# Mutating a nanobody against a Stephania glutaredoxin domain

The target is a glutaredoxin domain-containing protein from Stephania.

Target sequence: MRLLRSGGGDTGVVIFSKSTCCMCHTVKVLFEGIGVHPIVHEIDQISNEGKNIEKALMALAAGSGSTAAVPAVFIGGAYVGSTNEVMSMHLGGSLLPLLL

Starting nanobody, numbered sequentially along the chain: QVQLVESGGGSVQAGGSLRLSCAASGYTDDNYSIAWFRQAPGKGDERVAVIITRFGFTNYADSVKGRFTISQDNAKNTVYLQMNSLKPEDTALYYCASFRYSREHGLTANWGQGTQVTVSS

Predicted structure:
């Protein structure tokens, strides 16, 4: 059975990352291991756009007990979470169905 | 243009309940997330709850777990925050925001204006 392509399309998997973030690499490798190729945006290059993105991501993370804005994972255009949320969905078997 | 309109705020005695609404317009699908935030006087903003609209997944701040429930009505493009067992420390301006990624626009965030909740003892 062929895995449907889901990571390279219009609203597939997108990971916001920083070059210094090891958990961002872990999340990327998780998706690659299940046959998905996420689009990765590194936001730590200095720009006004990067700072605005970081501010929005910090707001999304604020209630999760984390102070880190990344990794931030979007599937189909919707924010799904950071490392812990994605790993929990994977271990619980609910991640792959979101990709279809 | 995406717009978020909050409603349902007001005054209530401690132990009471309120339901806030966040009506979203301008979206053509359910590929976004809605979060509720609150700003109490003299404190920073707190993300109270988030719902991933397409998938129905939810997450809550520890300060409200077991008392608040976020839910959605896709037919009305509306997200609700049911607030039970309210305490005076829940007094704040409550506002919603939506978060979406698209290739055309990147990450976009849209913020509502907020609705005041006051809990008296």
């Amino acid at each position: 059975m062929r895995l449907l392509r889901s990571g390279g399309g219009d609203t597939g998997v997108v990971i916001f990352s920083k070059s210094t973030c090891c958990m961002c690499h872990t999340v990327k490798v998780l998706f690659e291991g299940i046959g998905v190729h996420p689009i990765v945006h590194e936001i730590d290059q200095i720009s006004n756009e990067g700072k605005n993105i970081e501010k929005a991501l910090m707001a999304l993370a604020a209630g999760s007990g984390s102070t880190a804005a990344v990794p931030a994972v979007f599937i189909g255009g919707a924010y799904v979470g950071s490392t812990n949320e994605v790993m929990s969905m994977h271990l619980g078997g609910s991640l792959l169905p979101l990709l279809l | 243009q995406v717009q978020l309109v909050e409603s349902g705020g007001g005054s209530v005695q401690a132990g009471g309940s309120l339901r806030l609404s966040c009506a979203a317009s301008g979206y053509t699908d359910d590929n976004y997330s809605i979060a509720w935030f609150r700003q109490a006087p003299g404190k920073g903003d707190e993300r109270v709850a988030v719902i991933i609209t397409r998938f129905g997944f939810t997450n809550y701040a520890d300060s409200v777990k077991g008392r608040f429930t976020i839910s959605q009505d896709n037919a009305k493009n509306t997200v609700y925050l049911q607030m039970n067992s309210l305490k005076p420390e829940d007094t704040a301006l409550y506002y919603c925001a939506s978060f979406r990624y698209s290739r055309e626009h990147g990450l976009t965030a849209n913020w509502g204006q907020g609705t005041q909740v006051t809990v008296s003892s």

All structures and binding outcomes here come from prediction, and none has been measured.

## CDR3 and its neighbours in CDR1

Round 1 combines the binder mutations S33A and F99V. S33, in CDR1, rests on target Y79 and hydrogen-bonds to its backbone, while F99, in CDR3, packs against target L60. Where these mutations are made, predicted affinity falls steeply, and the starting nanobody remains the working design.

The variant has no reliable docked position. Alanine lacks the serine hydroxyl and valine has less reach than phenylalanine, so either loss could be responsible.

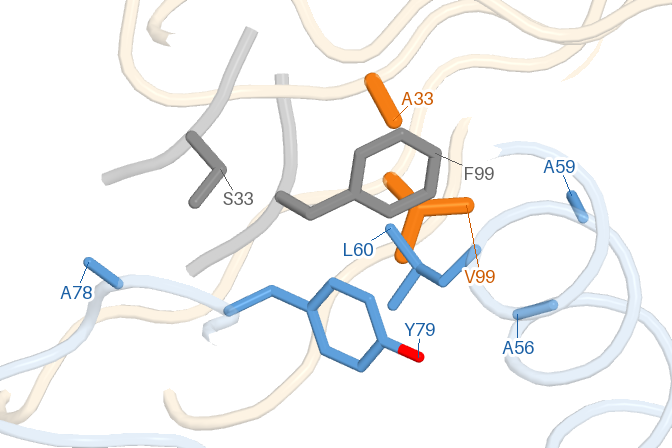
F99V and S33A near target A56, L60 and Y79, with old side chains gray, new ones orange and target residues blue. Dashes in these pictures mark polar contacts in a single prediction; the text follows the consensus of the predictions, so the two can differ.

Round 2 makes L107I and A109V in CDR3. L107 lies against target L57 and F74, and A109 grazes target A56. Following these mutations, modelled binding is essentially unaltered, so neither is kept.

I107 retains the leucine's partners and adds target F16, while V109 still only grazes A56. The binder's framework residue R47 gains a backbone hydrogen bond with target A62. The hydrophobic patch seems to accept either leucine or its isomer.

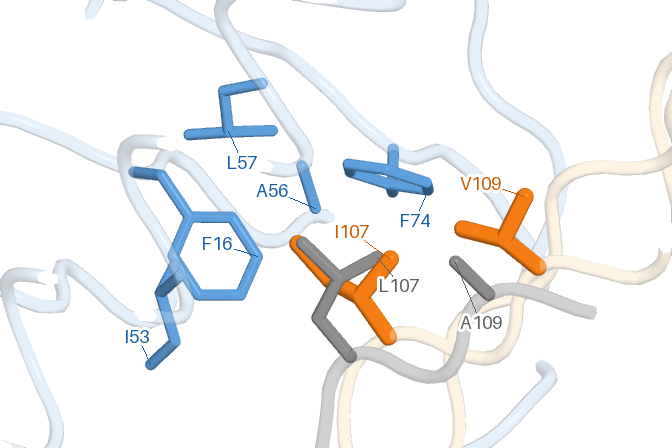
L107I and A109V beside target F16, A56, L57 and F74.

Round 3 pairs F99Y with R103H in CDR3. F99 contacts target L60, whereas R103 only brushes target G9 and D10. The pair leaves the binder's predicted hold far looser than that of the working design, and is dropped.

No convincing complex emerges. A tyrosine hydroxyl may be hard to accommodate beside a nonpolar leucine, although the histidine's part cannot be separated out.

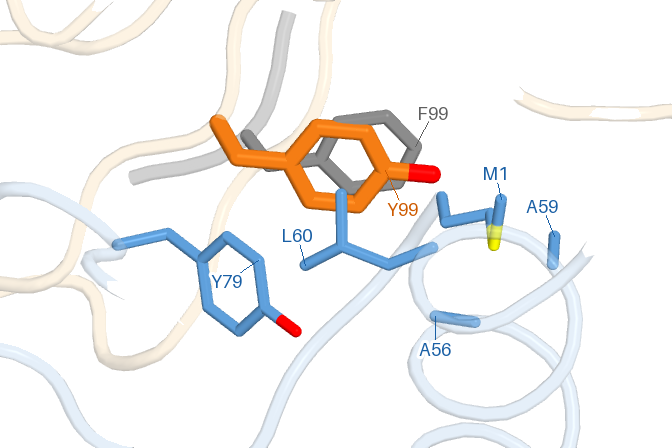
F99Y with target A56, A59, L60 and Y79.

Round 4 introduces F99G and R100Y, removing the ring that meets target L60 and replacing an arginine that skims target G77. These mutations are expected to lower affinity, and the working design stands.

The binder shifts on the target. G99 forms a backbone hydrogen bond with target Y79, and Y100 packs on target G77. Binder N31 bonds to the backbone of target G76, binder R47 forms a salt bridge with target E85, and binder F37 moves from target A59 to A62. Binder Y101 loses its packing on G77. The new contacts apparently fail to repay what the original arrangement provided.

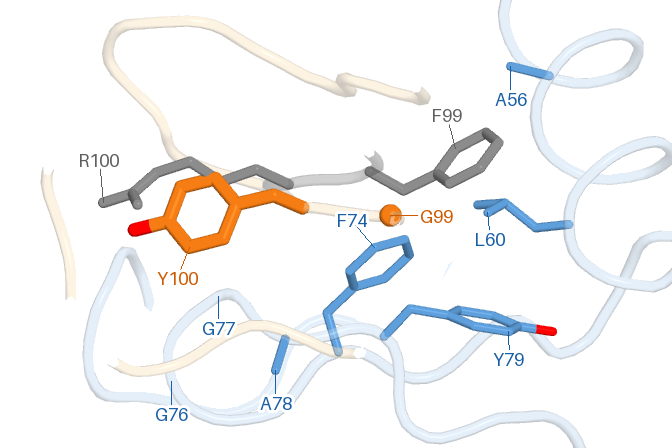
F99G and R100Y among target L60, G76, G77 and Y79.

## The surface around target F74 and Y79

Round 5 makes F99R and Y101R. F99 covers target L60. Y101, also in CDR3, nestles against target V14, F16, H41, F74 and G77, hydrogen-bonding to H41 and, backbone to backbone, to G77. The short version is likely much worse binding, and both mutations are discarded.

The model cannot place this variant with confidence. Putting positive charges on largely nonpolar surfaces probably costs both packing and hydration.

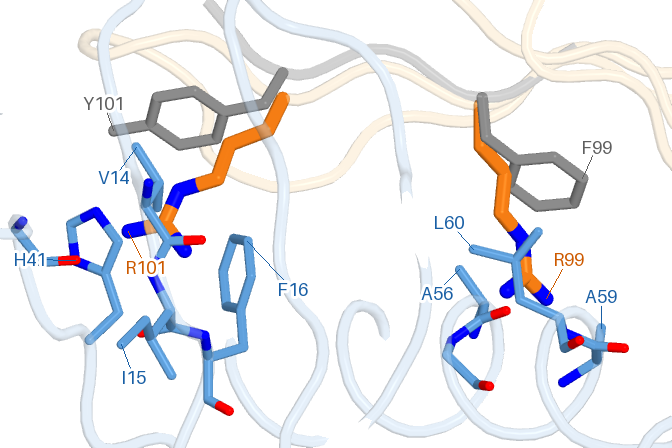
Y101R and F99R, overlaid on the earlier design's pose, near target V14, F16, H41 and L60.

Round 6 tests N31I with Y101H. N31, in CDR1, lightly touches target G76, G77 and A78, while Y101 occupies the site lined by target V14, F16 and F74. This binder should bind far less avidly than the working design, which is retained.

Its placement is uncertain. Histidine is aromatic but smaller and more polar than tyrosine, and may fill the site poorly. The isoleucine could also contribute.

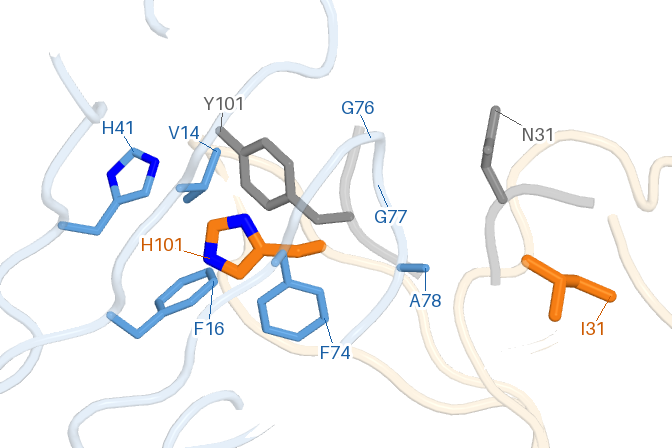
Y101H and N31I, overlaid on the earlier design's pose, with target F16, H41, F74 and G77.

Round 7 combines S33Q and Y101L, changing the binder's hydrogen-bond partners for target Y79 and H41. Where both are made, computed affinity drops sharply, and neither goes forward.

No dependable binding mode is found. Leucine is hydrophobic but offers neither a flat ring nor a hydroxyl, and glutamine may be too long to reproduce the serine's bond.

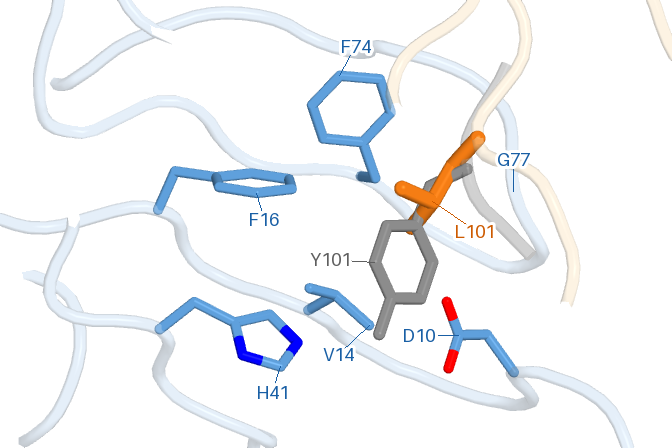
Y101L beside target V14, F16, H41 and F74.

Round 8 makes N31L and L107Y. N31 sits at the edge of target G76 to A78, and L107 presses on target L57 and F74. Following these mutations, predicted binding is greatly reduced, so the working design is unchanged.

The variant finds no settled position. Tyrosine may bury an unpartnered hydroxyl in the hydrophobic patch. However, both losing variants at position 31 so far replace asparagine with a nonpolar residue, which may also matter.

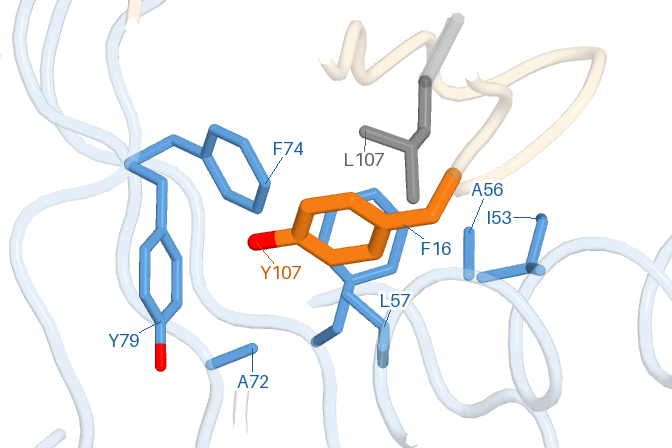
L107Y, overlaid on the earlier design's pose, among target F16, I53, L57 and F74.

Round 9 pairs S33W with R103S. S33 bonds to the backbone of target Y79, and R103 lies loosely by target G9 and D10. The mutations leave the modelled grip much looser and are set aside.

There is no trustworthy complex to inspect. Crowding by tryptophan in a space suited to serine is plausible, though shortening the arginine may play a part.

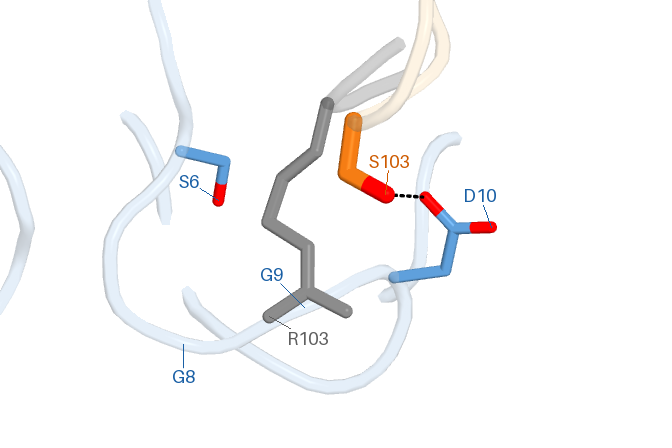
R103S near target S6, G8, G9 and D10.

Round 10 introduces N31S and F99W. N31 skirts target G76 to A78, and F99 leans on target L60. The pair is expected to lower affinity and is not adopted.

S31 keeps the same light contacts. W99 packs on target A56, A59 and L60 and hydrogen-bonds to the A56 backbone, while binder R47 picks up target A62. These contacts do not explain the decline, a reminder that a larger footprint need not mean a better design.

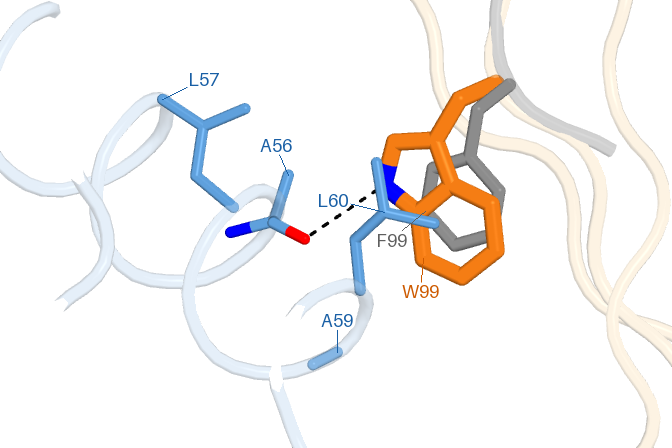
F99W against target A56, L57, A59 and L60.

## CDR2 and the flanks of Y101

Round 11 makes T53I and F57L in CDR2. Binder T53 has no persistent target contact, and binder F57 packs on target L98. The short version is likely better binding, and this variant becomes the working design.

The new I53 likewise makes no lasting contact, and the new L57 still meets L98. Binder R47 gains the backbone bond with target A62, while binder Y101 loses its packing on target G77. Leucine may fit the target helix more comfortably, or isoleucine may steady the loop, but the round cannot distinguish these possibilities.

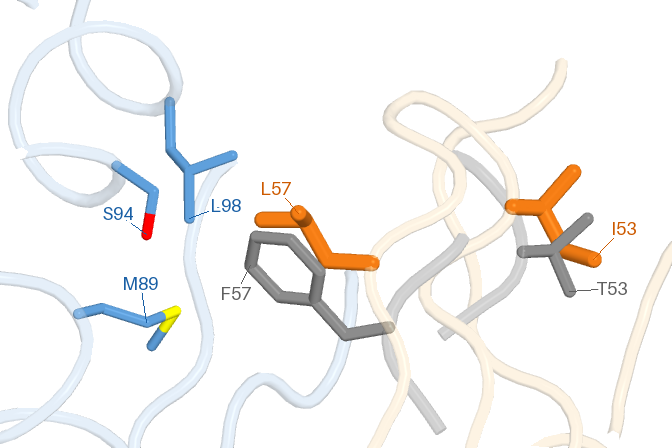
F57L and T53I with target M89, S94 and L98.

Round 12 tests F99H and R100S on this new background. F99 rests on target L60, and R100 barely reaches target F74 and G77. The resulting binder should bind much less avidly than the working design, so it is abandoned.

No clear docking arrangement is predicted. A polar imidazole is probably a poor partner for L60, although losing the long side chain at position 100 could also disturb CDR3.

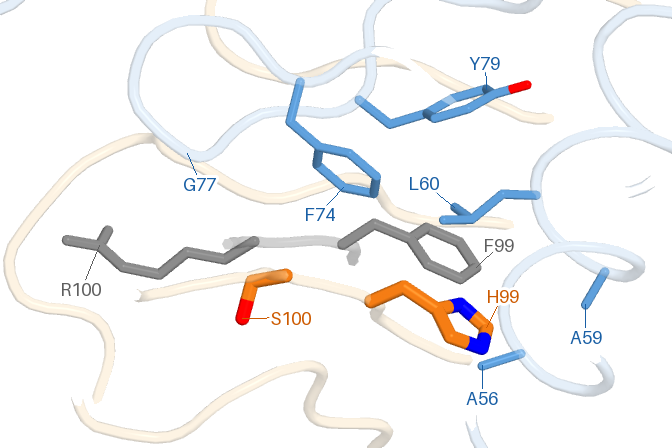
F99H and R100S near target L60, F74, G77 and Y79.

Round 13 combines L57M and R103H. Binder L57 touches target L98. In the working design, R103 packs on target G8 and makes a backbone hydrogen bond to target D10. Where these mutations are made, predicted affinity is about preserved, and the working design stays.

M57 reaches target M89 as well as L98, while H103 only brushes target G9, D10 and I39. Unless the effects cancel, both positions have some latitude. That makes F99Y the likelier cause of the loss in round 3.

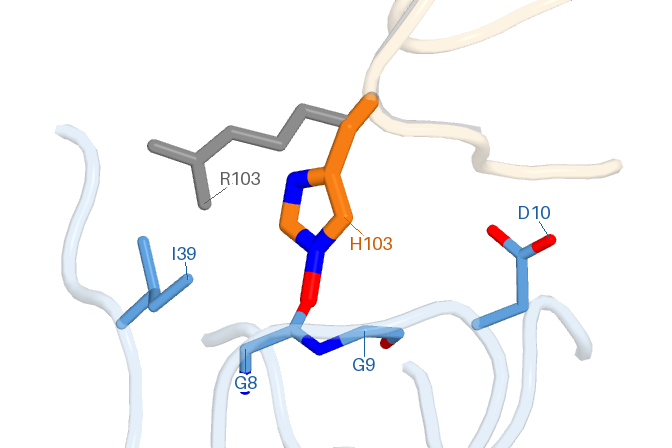
R103H beside target G8, G9, D10 and I39.

Round 14 makes R100K and S102T, on either side of binder Y101. R100 grazes target F74 and G77, and S102 packs on target D10. Following these mutations, computed binding is enhanced, and both join T53I and F57L in the working design.

K100 only skims G77 and T102 only skims D10, but Y101 recovers its packing on G77. These conservative changes may help seat the tyrosine between them, though neither can be credited individually.

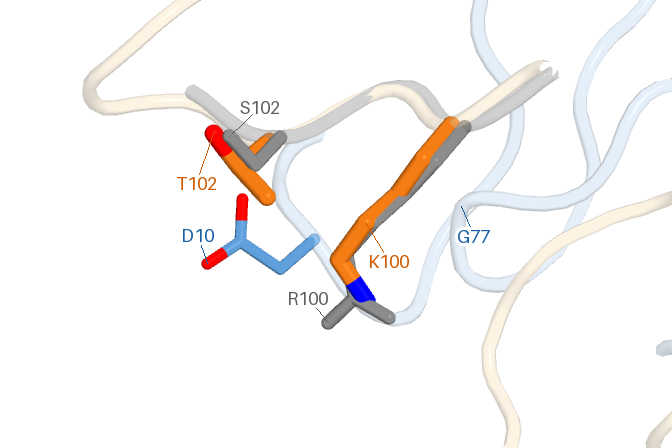
R100K and S102T with target D10 and G77.

## Side chains facing the target's helices and strands

Round 15 pairs L57V with L107F. Binder L57 contacts target L98, while binder L107 now lies on target F16, L57 and F74. The pair leaves the predicted hold much as it was, and is not carried forward.

F107 extends to target I53 and A56, but V57 only grazes target M89 and L98. Binder A61 gains packing on target G63, binder R47 loses its bond to target A62, and binder W111 leaves target A59. Gains and losses may balance. Since a ring can fit at 107, size alone is unlikely to explain round 8.

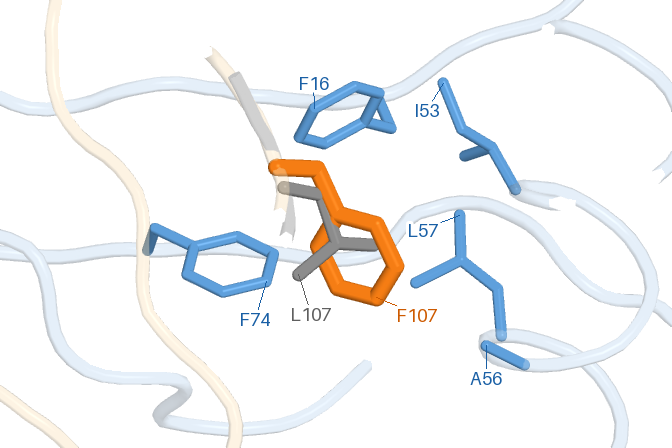
L107F among target F16, I53, A56, L57 and F74.

Round 16 introduces S33D and L107E. S33 bonds to the backbone of target Y79, and L107 covers target F16, L57 and F74. These mutations are expected to lower affinity severely, and the working design is kept.

The prediction yields no credible pose. Glutamate would bring a charge into a hydrophobic patch, and aspartate cannot donate a hydrogen bond as serine can. Either could be costly.

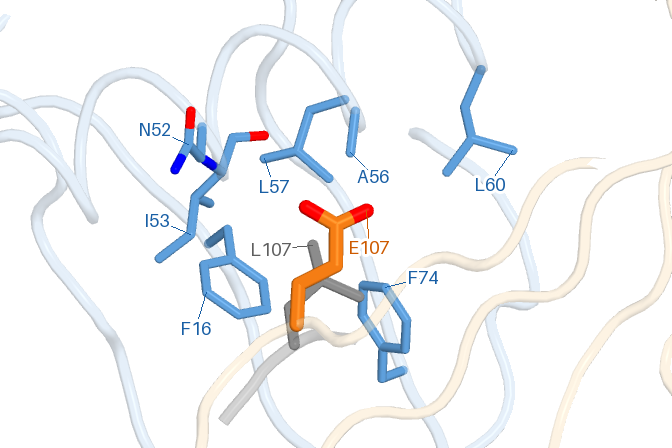
L107E, overlaid on the earlier design's pose, near target F16, L57, L60 and F74.

Round 17 makes Y32E and R103H. Y32, in CDR1, lightly touches target G77 and A78, and R103 now just reaches target G8 and D10. The short version is likely far worse binding, so neither mutation is retained.

E32 grazes only A78, and H103 only target I39. Such small contact changes hardly explain the loss. Because R103H is tolerated in round 13, suspicion falls on Y32E, perhaps because the ring supports the binder's own loops.

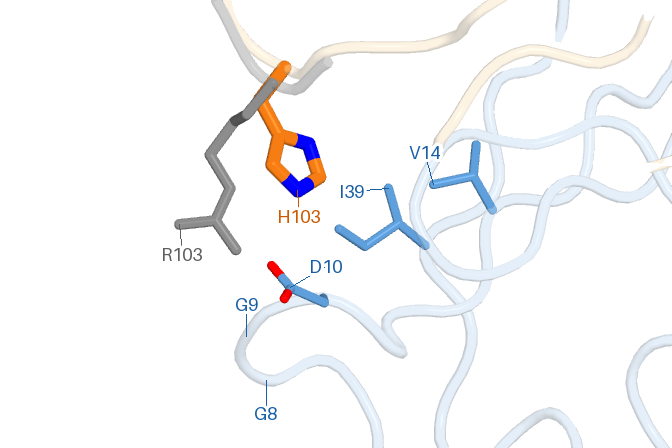
R103H with target G8, G9, D10, V14 and I39.

Round 18 combines A35L in CDR1 with Y101F. A35 barely meets target L60, and Y101 packs by target V14, F16 and F74 while bonding to target H41 and G77. This binder should bind less avidly than the working design, and is not taken up.

F101 keeps V14, F16, F74 and the G77 backbone bond, but loses H41 and the packing on G77. L35 packs on target L60 and Y79, while binder F37 loses L60. The missing hydroxyl, crowding by leucine, or both may be responsible.

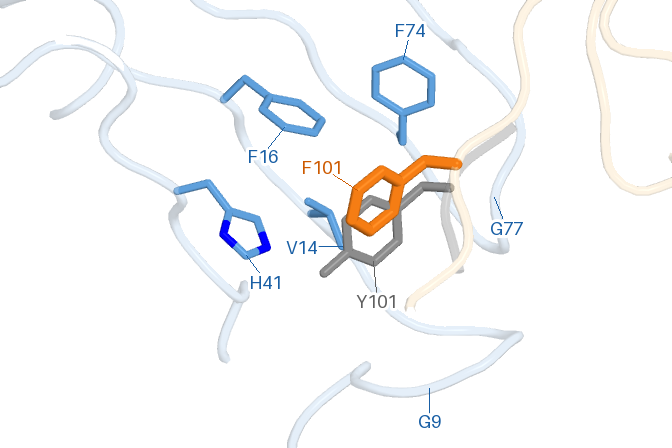
Y101F beside target V14, F16, H41, F74 and G77.

## What this target asks of a binder

The best design is that of round 14, carrying T53I, F57L, R100K and S102T. It is predicted to bind far better than the starting nanobody, with moderate confidence in the modelled interface.

Final sequence: QVQLVESGGGSVQAGGSLRLSCAASGYTDDNYSIAWFRQAPGKGDERVAVIIIRFGLTNYADSVKGRFTISQDNAKNTVYLQMNSLKPEDTALYYCASFKYTREHGLTANWGQGTQVTVSS

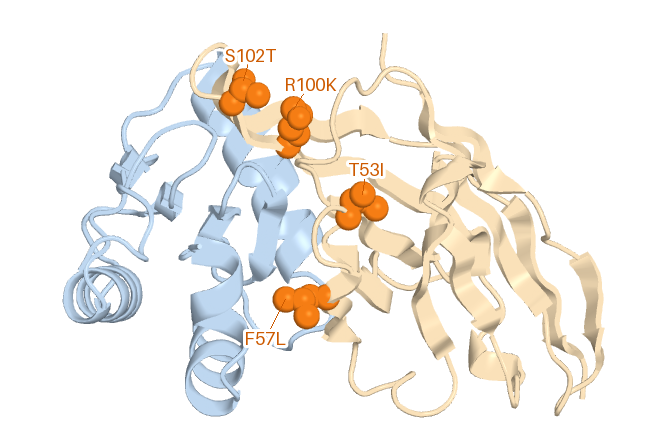
The final complex, with the target pale blue, the binder pale orange and side chains that differ from the start as orange spheres.

The predictions favor a hydrophobic centre supported by well-placed hydrogen bonds. In the binder, they favor tyrosine at 101, covering target V14, F16 and F74 and bonding to H41 and G77; phenylalanine at 99, against target A56 and L60; and a small serine at 33, bonding to the backbone of target Y79. Every variant altering these positions fares worse, though each carries another mutation too.

Binder position 107 suits a nonpolar side chain, whether leucine, isoleucine or phenylalanine, over target F16, L57 and F74. Position 57 accepts several hydrophobic residues near target L98. Binder I52 on target V80, F55 on L98, and framework F37, R47 and W111 around target A59 to A62 complete the interface, but are not varied here.

The predictions disfavor charged or more polar replacements at 99, 101 and 107, bulk or charge at 33, and probably glutamate in place of Y32. They reward modest changes in CDR2 and beside Y101, whereas extra contacts alone give no assurance of a gain.